Side-chain replacements in a minibinder against Anaplasma DsbD

The binder covers a largely hydrophobic helix, together with neighbouring strands and loops, on the thiol:disulfide interchange protein DsbD N-terminal domain-containing protein of Anaplasma. All structures and outcomes here are computed, so they are informed guesses and not measurements.

The target sequence is: MCDMRLPMGTFMRLAALQFSLLLCCVSAAHAADSGKYLNHVNTKVDVGSVSGNVVNAAVTFDVESGWHICAKEPGDTGMPTVFSFESEEVKEHTIHWPKHSEIVDKAADKTLKSNVYSGTVVFPVKLEVAEGVRHVRLNVSFAACGPSCVPQSRVLTIDVPEQGFENGTVLDLIDEWKNR

The starting binder, with 73 residues and three helices, is: SELDDFYYEMQKIAYKVFPGDLNLLEVFLNVFLYQFIKLFAIMFPEYSEEQVKEIRKRLKKMQEEFVKEVRSQ

In silico complex, binder last:
């Protein structure tokens, strides 16, 4: 005779334990020096050009070997990387998401597919900045996954240069990653 | 179902921890869903890949609705 109550009850207790451990992990990460415990993923932003109220920038993620972050459409696992801006600073934005890789996580003979980025990945960003704004805050939220997954966030400040600014090196990087 | 009720309650508990940081809450819930489904697949091998994917889709939809609700205040 099959006892279905025991497996489901045991599952929920283990799931609650996982929830509690994850919560503790996030709390510890929040309390620690962000540079030390966040060495799995480094982020930066570089401005390529300013024309009118339009800013073209490159957001770079340097992901530690053995770790990854997820694409906009993360696949079966549902852990997307999210970019957000304050509406009073940015009227419109467009993120170019380079081609991602697919990984397979097997759990008890079941296949879960994830769309990921590893190593260095650059997201070209086009912003329509509100009039008079000289500093734009970019909030990035993501999960860094390796042996485990760690929810993380960053606030990146984009200093808007003077009208007509161009940085050829950054523009070349933007062009390169738009074709990836 | 009993699974859905449990998951919904976990979302409410998570919200109490991150009420002022909704982006981090959303990432946290996404990570939890991943771990939850992985554990489910391990503990219930009689479920097919398609059945597990359907459970994930259902819970993901619930989570998206939850996040929209809390963001709208």
């Amino acid at each position: 005779m099959c006892d279905m109550r025991l497996p489901m009850g045991t599952f929920m207790r283990l799931a609650a334990l996982q929830f509690s451990l994850l919560l503790c992990c996030v709390s510890a990460a929040h309390a620690a020096d962000s540079g030390k415990y966040l060495n799995h993923v480094n982020t930066k932003v570089d401005v390529g050009s300013v024309s009118g109220n339009v800013v073209n920038a490159a957001v770079t993620f340097d992901v530690e070997s053995g770790w990854h972050i997820c694409a906009k459409e993360p696949g079966d696992t549902g852990m997307p990387t999210v970019f957000s801006f304050e509406s009073e600073e940015v009227k419109e934005h467009t993120i170019h998401w380079p081609k991602h890789s697919e990984i397979v996580d097997k759990a008890a003979d079941k296949t879960l597919k994830s769309n990921v980025y590893s190593g260095t990945v650059v997201f070209p960003v086009k912003l329509e900045v509100a009039e008079g704004v000289r500093h734009v805050r970019l909030n990035v939220s993501f999960a860094a996954c390796g042996p485990s997954c760690v929810p993380q966030s960053r606030v990146l400040t984009i200093d808007v240069p003077e009208q007509g600014f161009e940085n050829g090196t950054v523009l070349d990087l933007i062009d390169e990653w738009k074709n990836r | 179902s009993e699974l859905d009720d449990f998951y919904y309650e976990m979302q409410k508990i998570a919200y109490k921890v991150f009420p002022g940081d909704l982006n981090l809450l959303e990432v946290f819930l996404n990570v939890f869903l991943y771990q939850f489904i992985k554990l489910f697949a391990i503990m219930f091998p009689e479920y097919s890949e398609e059945q597990v994917k359907e459970i994930r889709k259902r819970l993901k939809k619930m989570q998206e609705e939850f996040v929209k609700e809390v963001r709208s205040q």

1. How does a mutant with M10A, Y47D and E49S compare with the starting design? It probably underperforms, and is set aside. Binder Ala10 still meets target Phe19, and Asp47 keeps the backbone hydrogen bond to target Lys110, but Ser49 only grazes target Thr111, where glutamate rested. Smaller side chains may bury less surface, though no single replacement can be blamed.

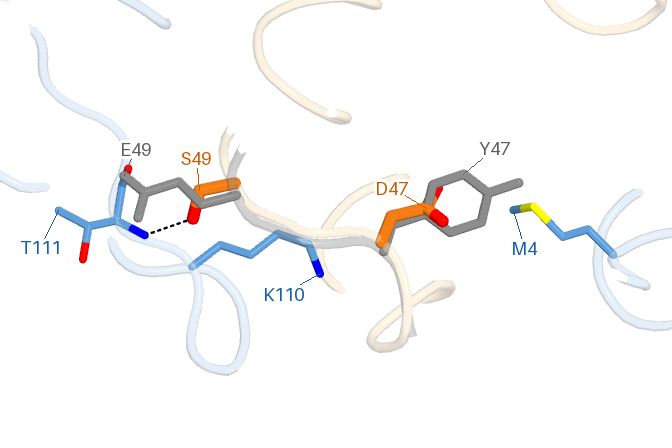
E49S and Y47D near target Lys110 and Thr111, with old side chains gray, new ones orange and target residues blue. These views use one predicted model apiece and draw its polar contacts as dashes; the discussion ignores those that don't recur across predictions.

2. Do Y34M, F36Y and S48Q bring about stronger binding? No; predicted binding roughly matches the starting design, which stays. In the binder's second helix, Met34 keeps tyrosine's contacts with target Thr77, Met79 and Cys149 but loses its hydrogen bond to Asp105. Binder Tyr36 still meets target Phe11 and Ala15, and position 48 remains peripheral. The hydrogen bond seems dispensable, at least in this combination.

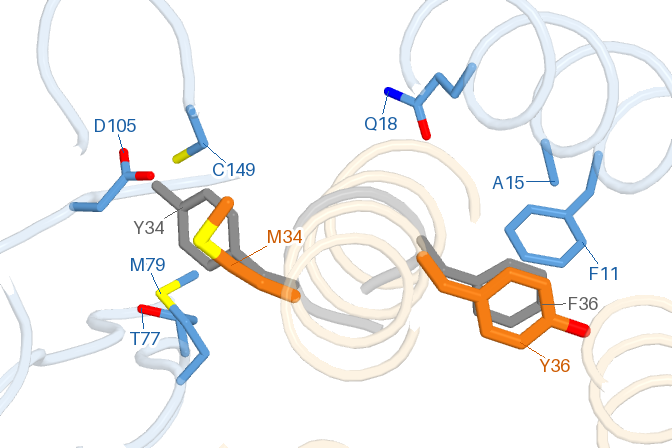
Y34M and F36Y with target Phe11, Ala15, Met79, Asp105 and Cys149.

3. If the binder acquires V31E, which way does binding move? Sharply downward, most likely. Binder Val31, in the second helix, nestles among target Leu22, Met79, Cys149 and Pro151. With glutamate, no reliable bound arrangement emerges, plausibly because a charge would have to shed its water in a nonpolar pocket.

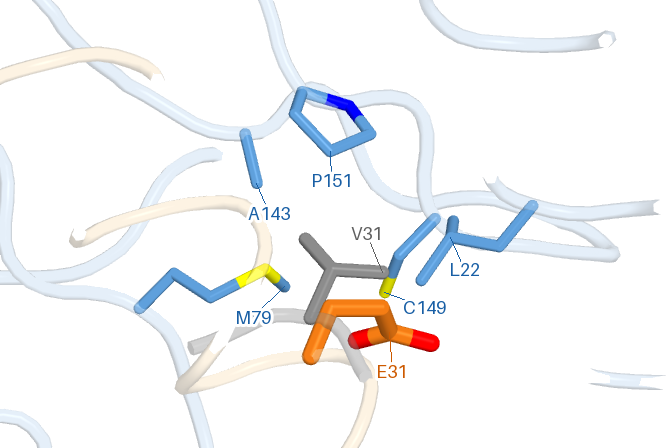
V31E among target Leu22, Met79, Cys149 and Pro151.

4. What happens to binding with L24I, V31A and L39V? It likely falls a long way. Binder Leu24 ordinarily touches target Pro151 and Gln152, Val31 occupies its pocket, and Leu39 lies along the target helix from Phe11 to Gln18. The mutant cannot be placed with confidence. All three residues remain hydrophobic, which suggests that size and shape matter too.

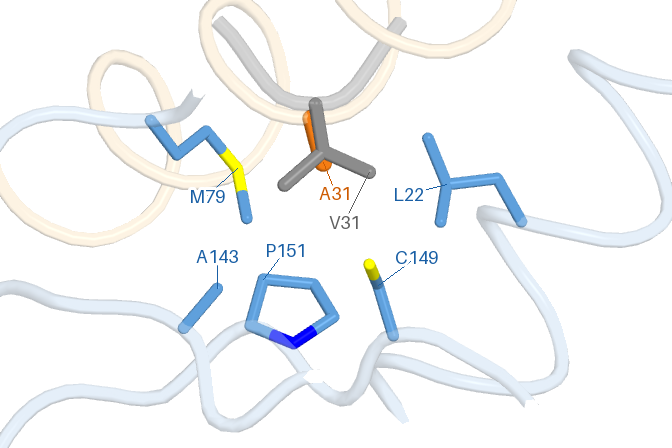
V31A with target Leu22, Met79, Ala143 and Pro151.

5. Would L3D, F6L and L24D help or hurt the interaction? Hurt, and badly, by prediction. In the binder's first helix, Leu3 covers target Phe11 while Phe6 covers Met12, Ala15 and Ala16. The mutant has no dependable position on the target. Turning two interface leucines into charged aspartates could be costly, but their effect cannot be separated from losing the ring.

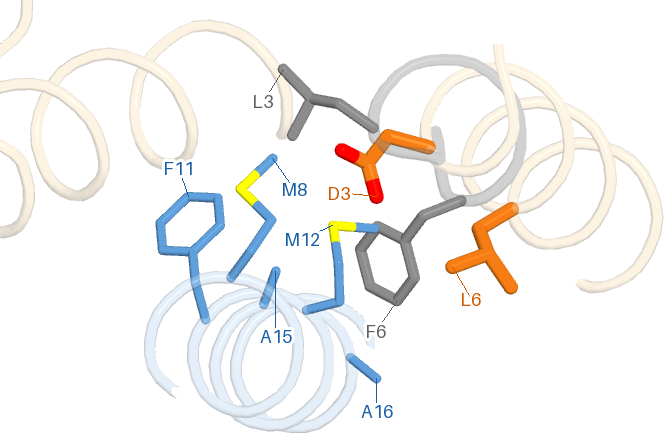
L3D and F6L beside target Phe11, Met12, Ala15 and Ala16.

6. How does V31F affect the thermodynamic favourability of binding? It is predicted to drop steeply, and no convincing complex forms. Phenylalanine is hydrophobic like valine, so the likely trouble is bulk: the space between target Leu22, Met79, Cys149 and Pro151 may not admit a ring.

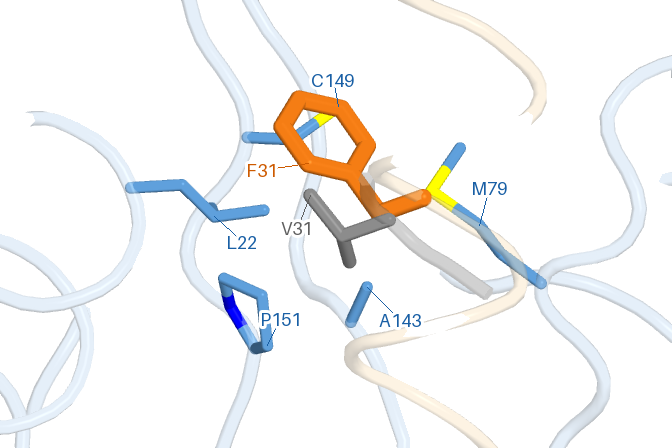
V31F amid target Leu22, Met79, Cys149 and Pro151.

7. How does V31M compare with the best design so far, still the starting one? It probably does far worse, again without a trustworthy placement. Methionine is flexible, yet it too is longer than valine. Together with glutamate and phenylalanine, it suggests that this target pocket suits a compact, nonpolar side chain.

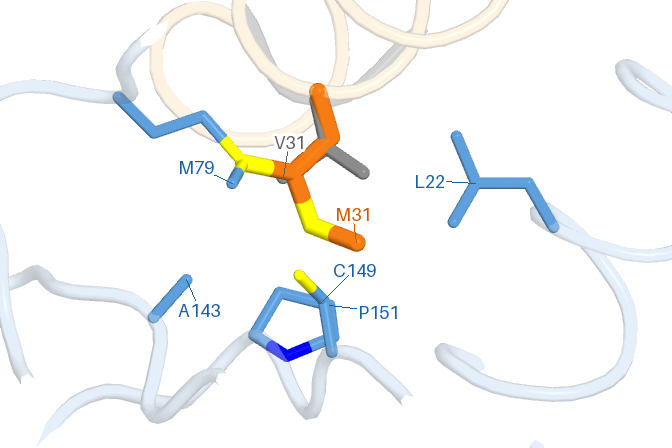
V31M with target Leu22, Met79, Cys149 and Pro151.

8. Do I13P, V27F and R56Y strengthen binding? No, predicted binding weakens greatly, and the complex becomes uncertain. Before the change, binder Ile13 touches target Phe19, Val27 lies against target residues 141 to 143 and Pro151, and Arg56 hydrogen-bonds to the backbone of target Asp76. Proline could disrupt the first helix, phenylalanine could crowd the strands, and tyrosine could forfeit the bond.

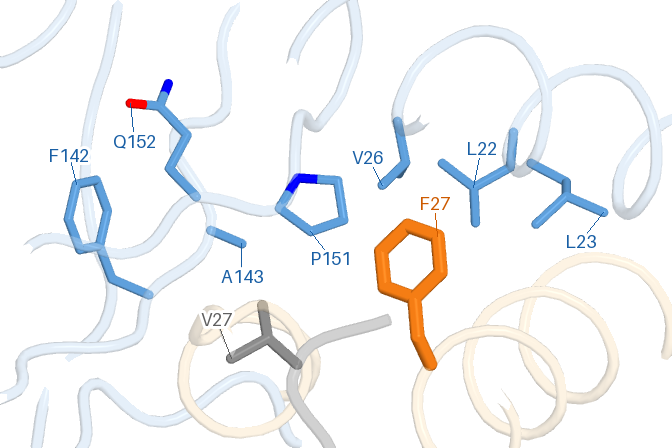
V27F, laid onto the earlier design's pose, near target Phe142, Ala143 and Pro151.

9. Suppose the binder acquires F32M: where does binding go? Upward, most likely, and the replacement is carried forward. From the second helix, Met32 meets target Phe19 just as phenylalanine did. Elsewhere, binder Tyr34 gains target Leu112, while contacts with target Ala107, Thr111 and Gly78 are lost. These mixed shifts do not clearly explain the gain.

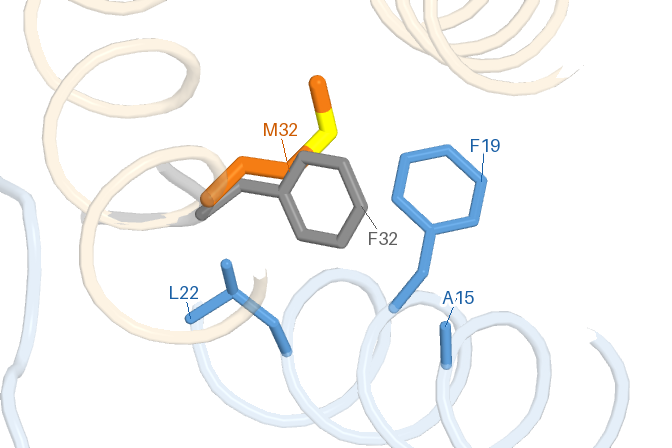
F32M beside target Ala15, Phe19 and Leu22.

10. What happens to binding when L3W is added? It likely stays put, so leucine remains. Near the binder's amino terminus, tryptophan touches target Met8 where leucine touched Phe11. One hydrophobic contact seems to stand in for another at this edge of the interface.

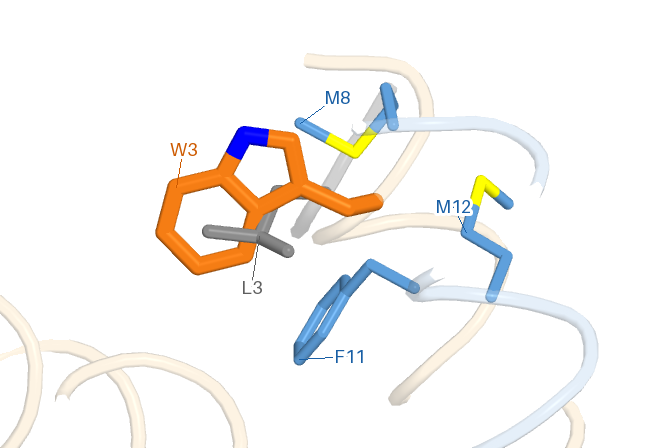
L3W with target Met8, Phe11 and Met12.

11. Would V27A help or hurt? It is expected to help, and joins F32M in the best design so far. Alanine keeps target Pro151 but gives up valine's contacts with Ser141, Phe142 and Ala143, while binder Lys38 gains target Leu112. A smaller side chain may let the second helix settle more comfortably against the strands, even though it touches less itself.

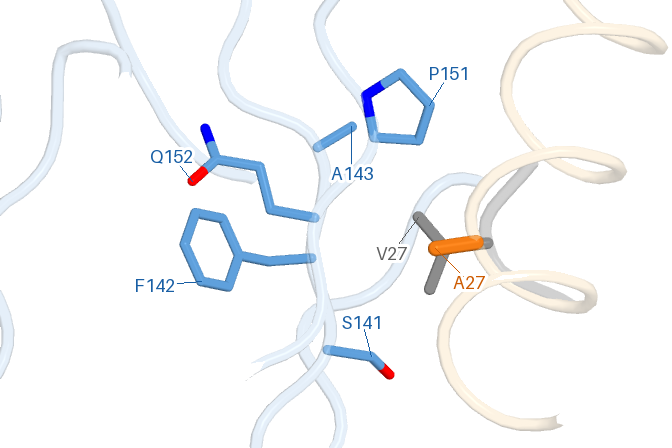
V27A facing target Ser141, Phe142, Ala143 and Pro151.

12. How does Y34I change the favourability of binding? It goes far down in the prediction. Binder Tyr34 reaches target Thr77, Met79, Leu112 and Cys149 and hydrogen-bonds to Asp105, whereas isoleucine reaches only the loop from Thr77 to Met79. Since the earlier mutant containing Met34 holds level without that bond, lost reach or branching near the backbone is the likelier cause.

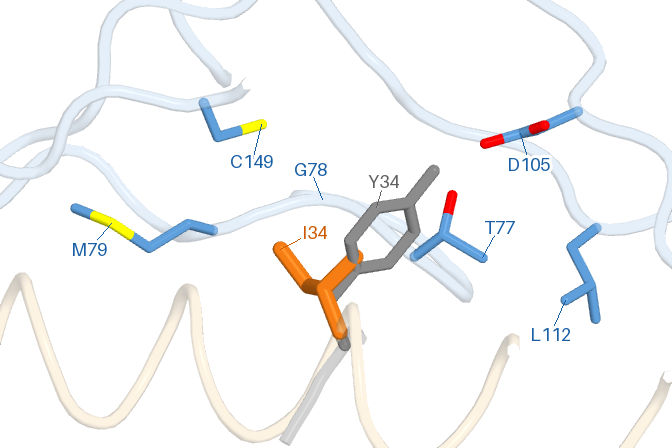
Y34I with target Thr77, Met79, Asp105, Leu112 and Cys149.

13. How does L24D alone fare against the best design so far? It probably falls far short. At this stage binder Leu24, early in the second helix, rests against target Val26, Gln152 and Ser153. Aspartate trades that packing for a hydrogen bond to Ser153, apparently poor payment for losing nonpolar contact and partly burying a charge.

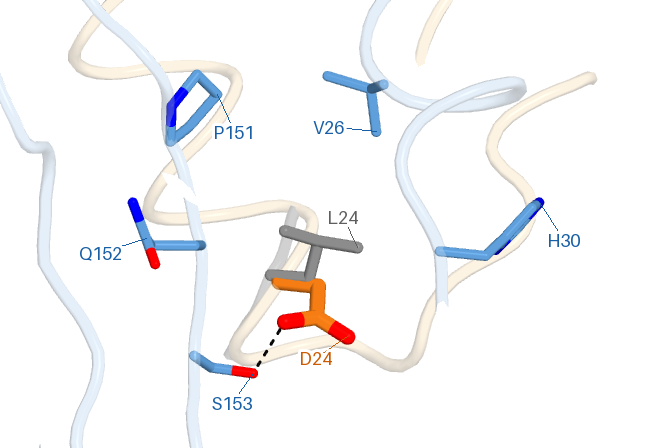
L24D near target Val26, Gln152 and Ser153.

14. Do V17R, F18L and M32F bring stronger binding? Yes, stronger binding is predicted, and all three are kept, undoing F32M. Binder Arg17 touches target Leu23 as valine did, Leu18 keeps target Leu23 but releases Val26, and Phe32 still meets target Phe19. Elsewhere, binder Asn23 gains a backbone hydrogen bond to target Ser141, and Lys38 regains target Ala107. The credit belongs to the combination, so this does not show that phenylalanine beats methionine.

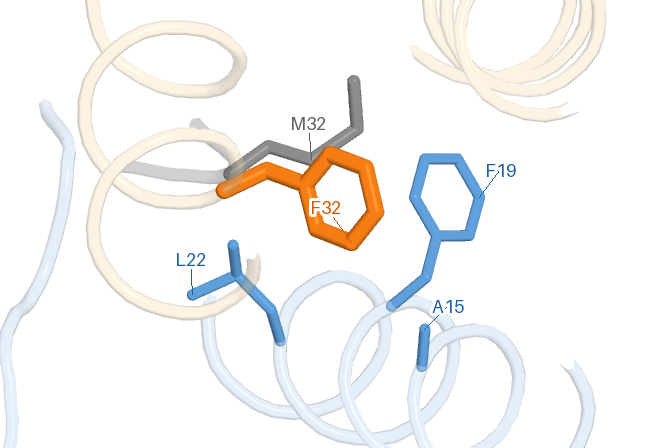
M32F beside target Ala15, Phe19 and Leu22.

15. If this design acquires K53D, which way does binding move? Probably nowhere, and lysine stays. Binder Lys53, in the third helix, forms a salt bridge with target Asp76 in the starting design but by now only brushes it. Aspartate makes no lasting contact, so reversing the charge presumably has little to disturb.

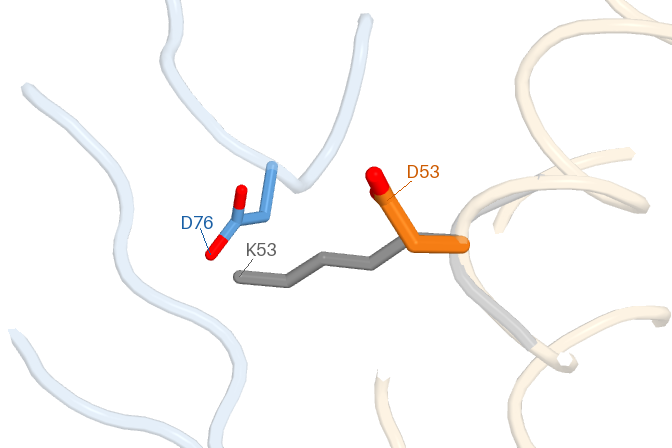
K53D with target Asp76.

16. What becomes of binding in the K38L mutant? It likely drops sharply. Binder Lys38, in the second helix, lies against target Ala107 and Leu112 and forms a salt bridge with Asp105. The mutant sits differently on the target, with leucine touching Asp76 and Leu112. Leucine offers hydrocarbon without charge, suggesting that the salt bridge helps orient the binder.

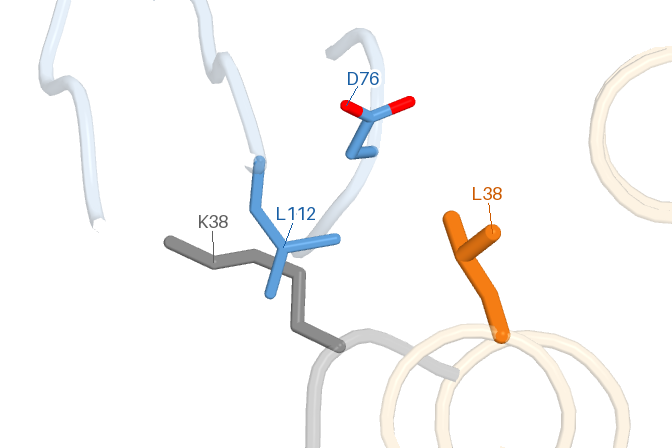
K38L, with the old binder laid onto the new pose, near target Asp76 and Leu112.

17. Would F6I help or hurt the interaction? Hurt, as modelled. The ring of binder Phe6 spans target Met12, Ala15 and Ala16, but isoleucine keeps only Met12. Binder Met10 picks up both alanines, apparently without making up for a broad ring lying over these small side chains.

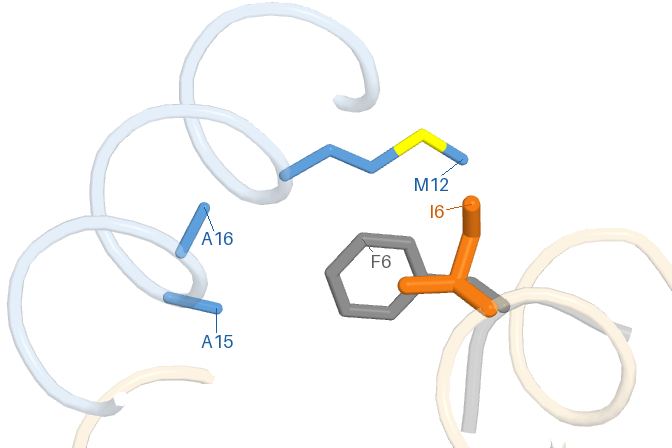
F6I against target Met12, Ala15 and Ala16.

18. How is the favourability of binding affected by E49Q? It is predicted to be about unchanged, so glutamate remains. Binder Glu49, in the third helix, hydrogen-bonds to target Thr111; glutamine bonds to that residue's backbone and touches Lys110. Either polar side chain seems to serve, with no evident need for the charge.

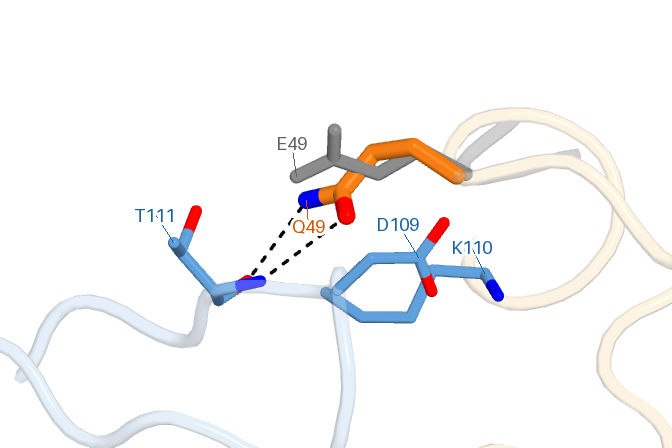
E49Q beside target Asp109, Lys110 and Thr111.

The best design overall is mutant 14, which differs from the start by V17R, F18L and V27A. It is predicted to bind far better than the starting design, with a confidently modelled interface.

Its sequence is: SELDDFYYEMQKIAYKRLPGDLNLLEAFLNVFLYQFIKLFAIMFPEYSEEQVKEIRKRLKKMQEEFVKEVRSQ

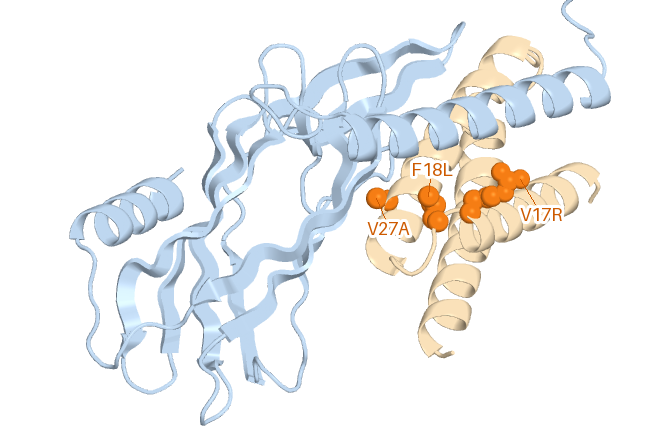
The whole final complex, with the target pale blue, the binder pale orange and side chains that differ from the start as orange spheres.

What, then, does this target want? The predictions favor a hydrophobic face along its helix, supplied by binder Phe6, Phe28, Phe36, Leu39 and their neighbours, with a ring preferred to isoleucine at position 6. Phenylalanine or methionine can serve at 32, and Arg17 and Leu18 are supported only together with Phe32. Toward the target's strands and loops, they favor leucine at binder position 24, small alanine at 27, compact valine at 31, a long side chain such as tyrosine at 34, and lysine at 38 to pair with target Asp105. Binder positions 3, 49 and 53 allow some latitude. The changes to avoid, by these predictions, are a negative charge at 24 or 31, extra bulk at 31, a short branched residue at 34, and a purely hydrophobic one at 38.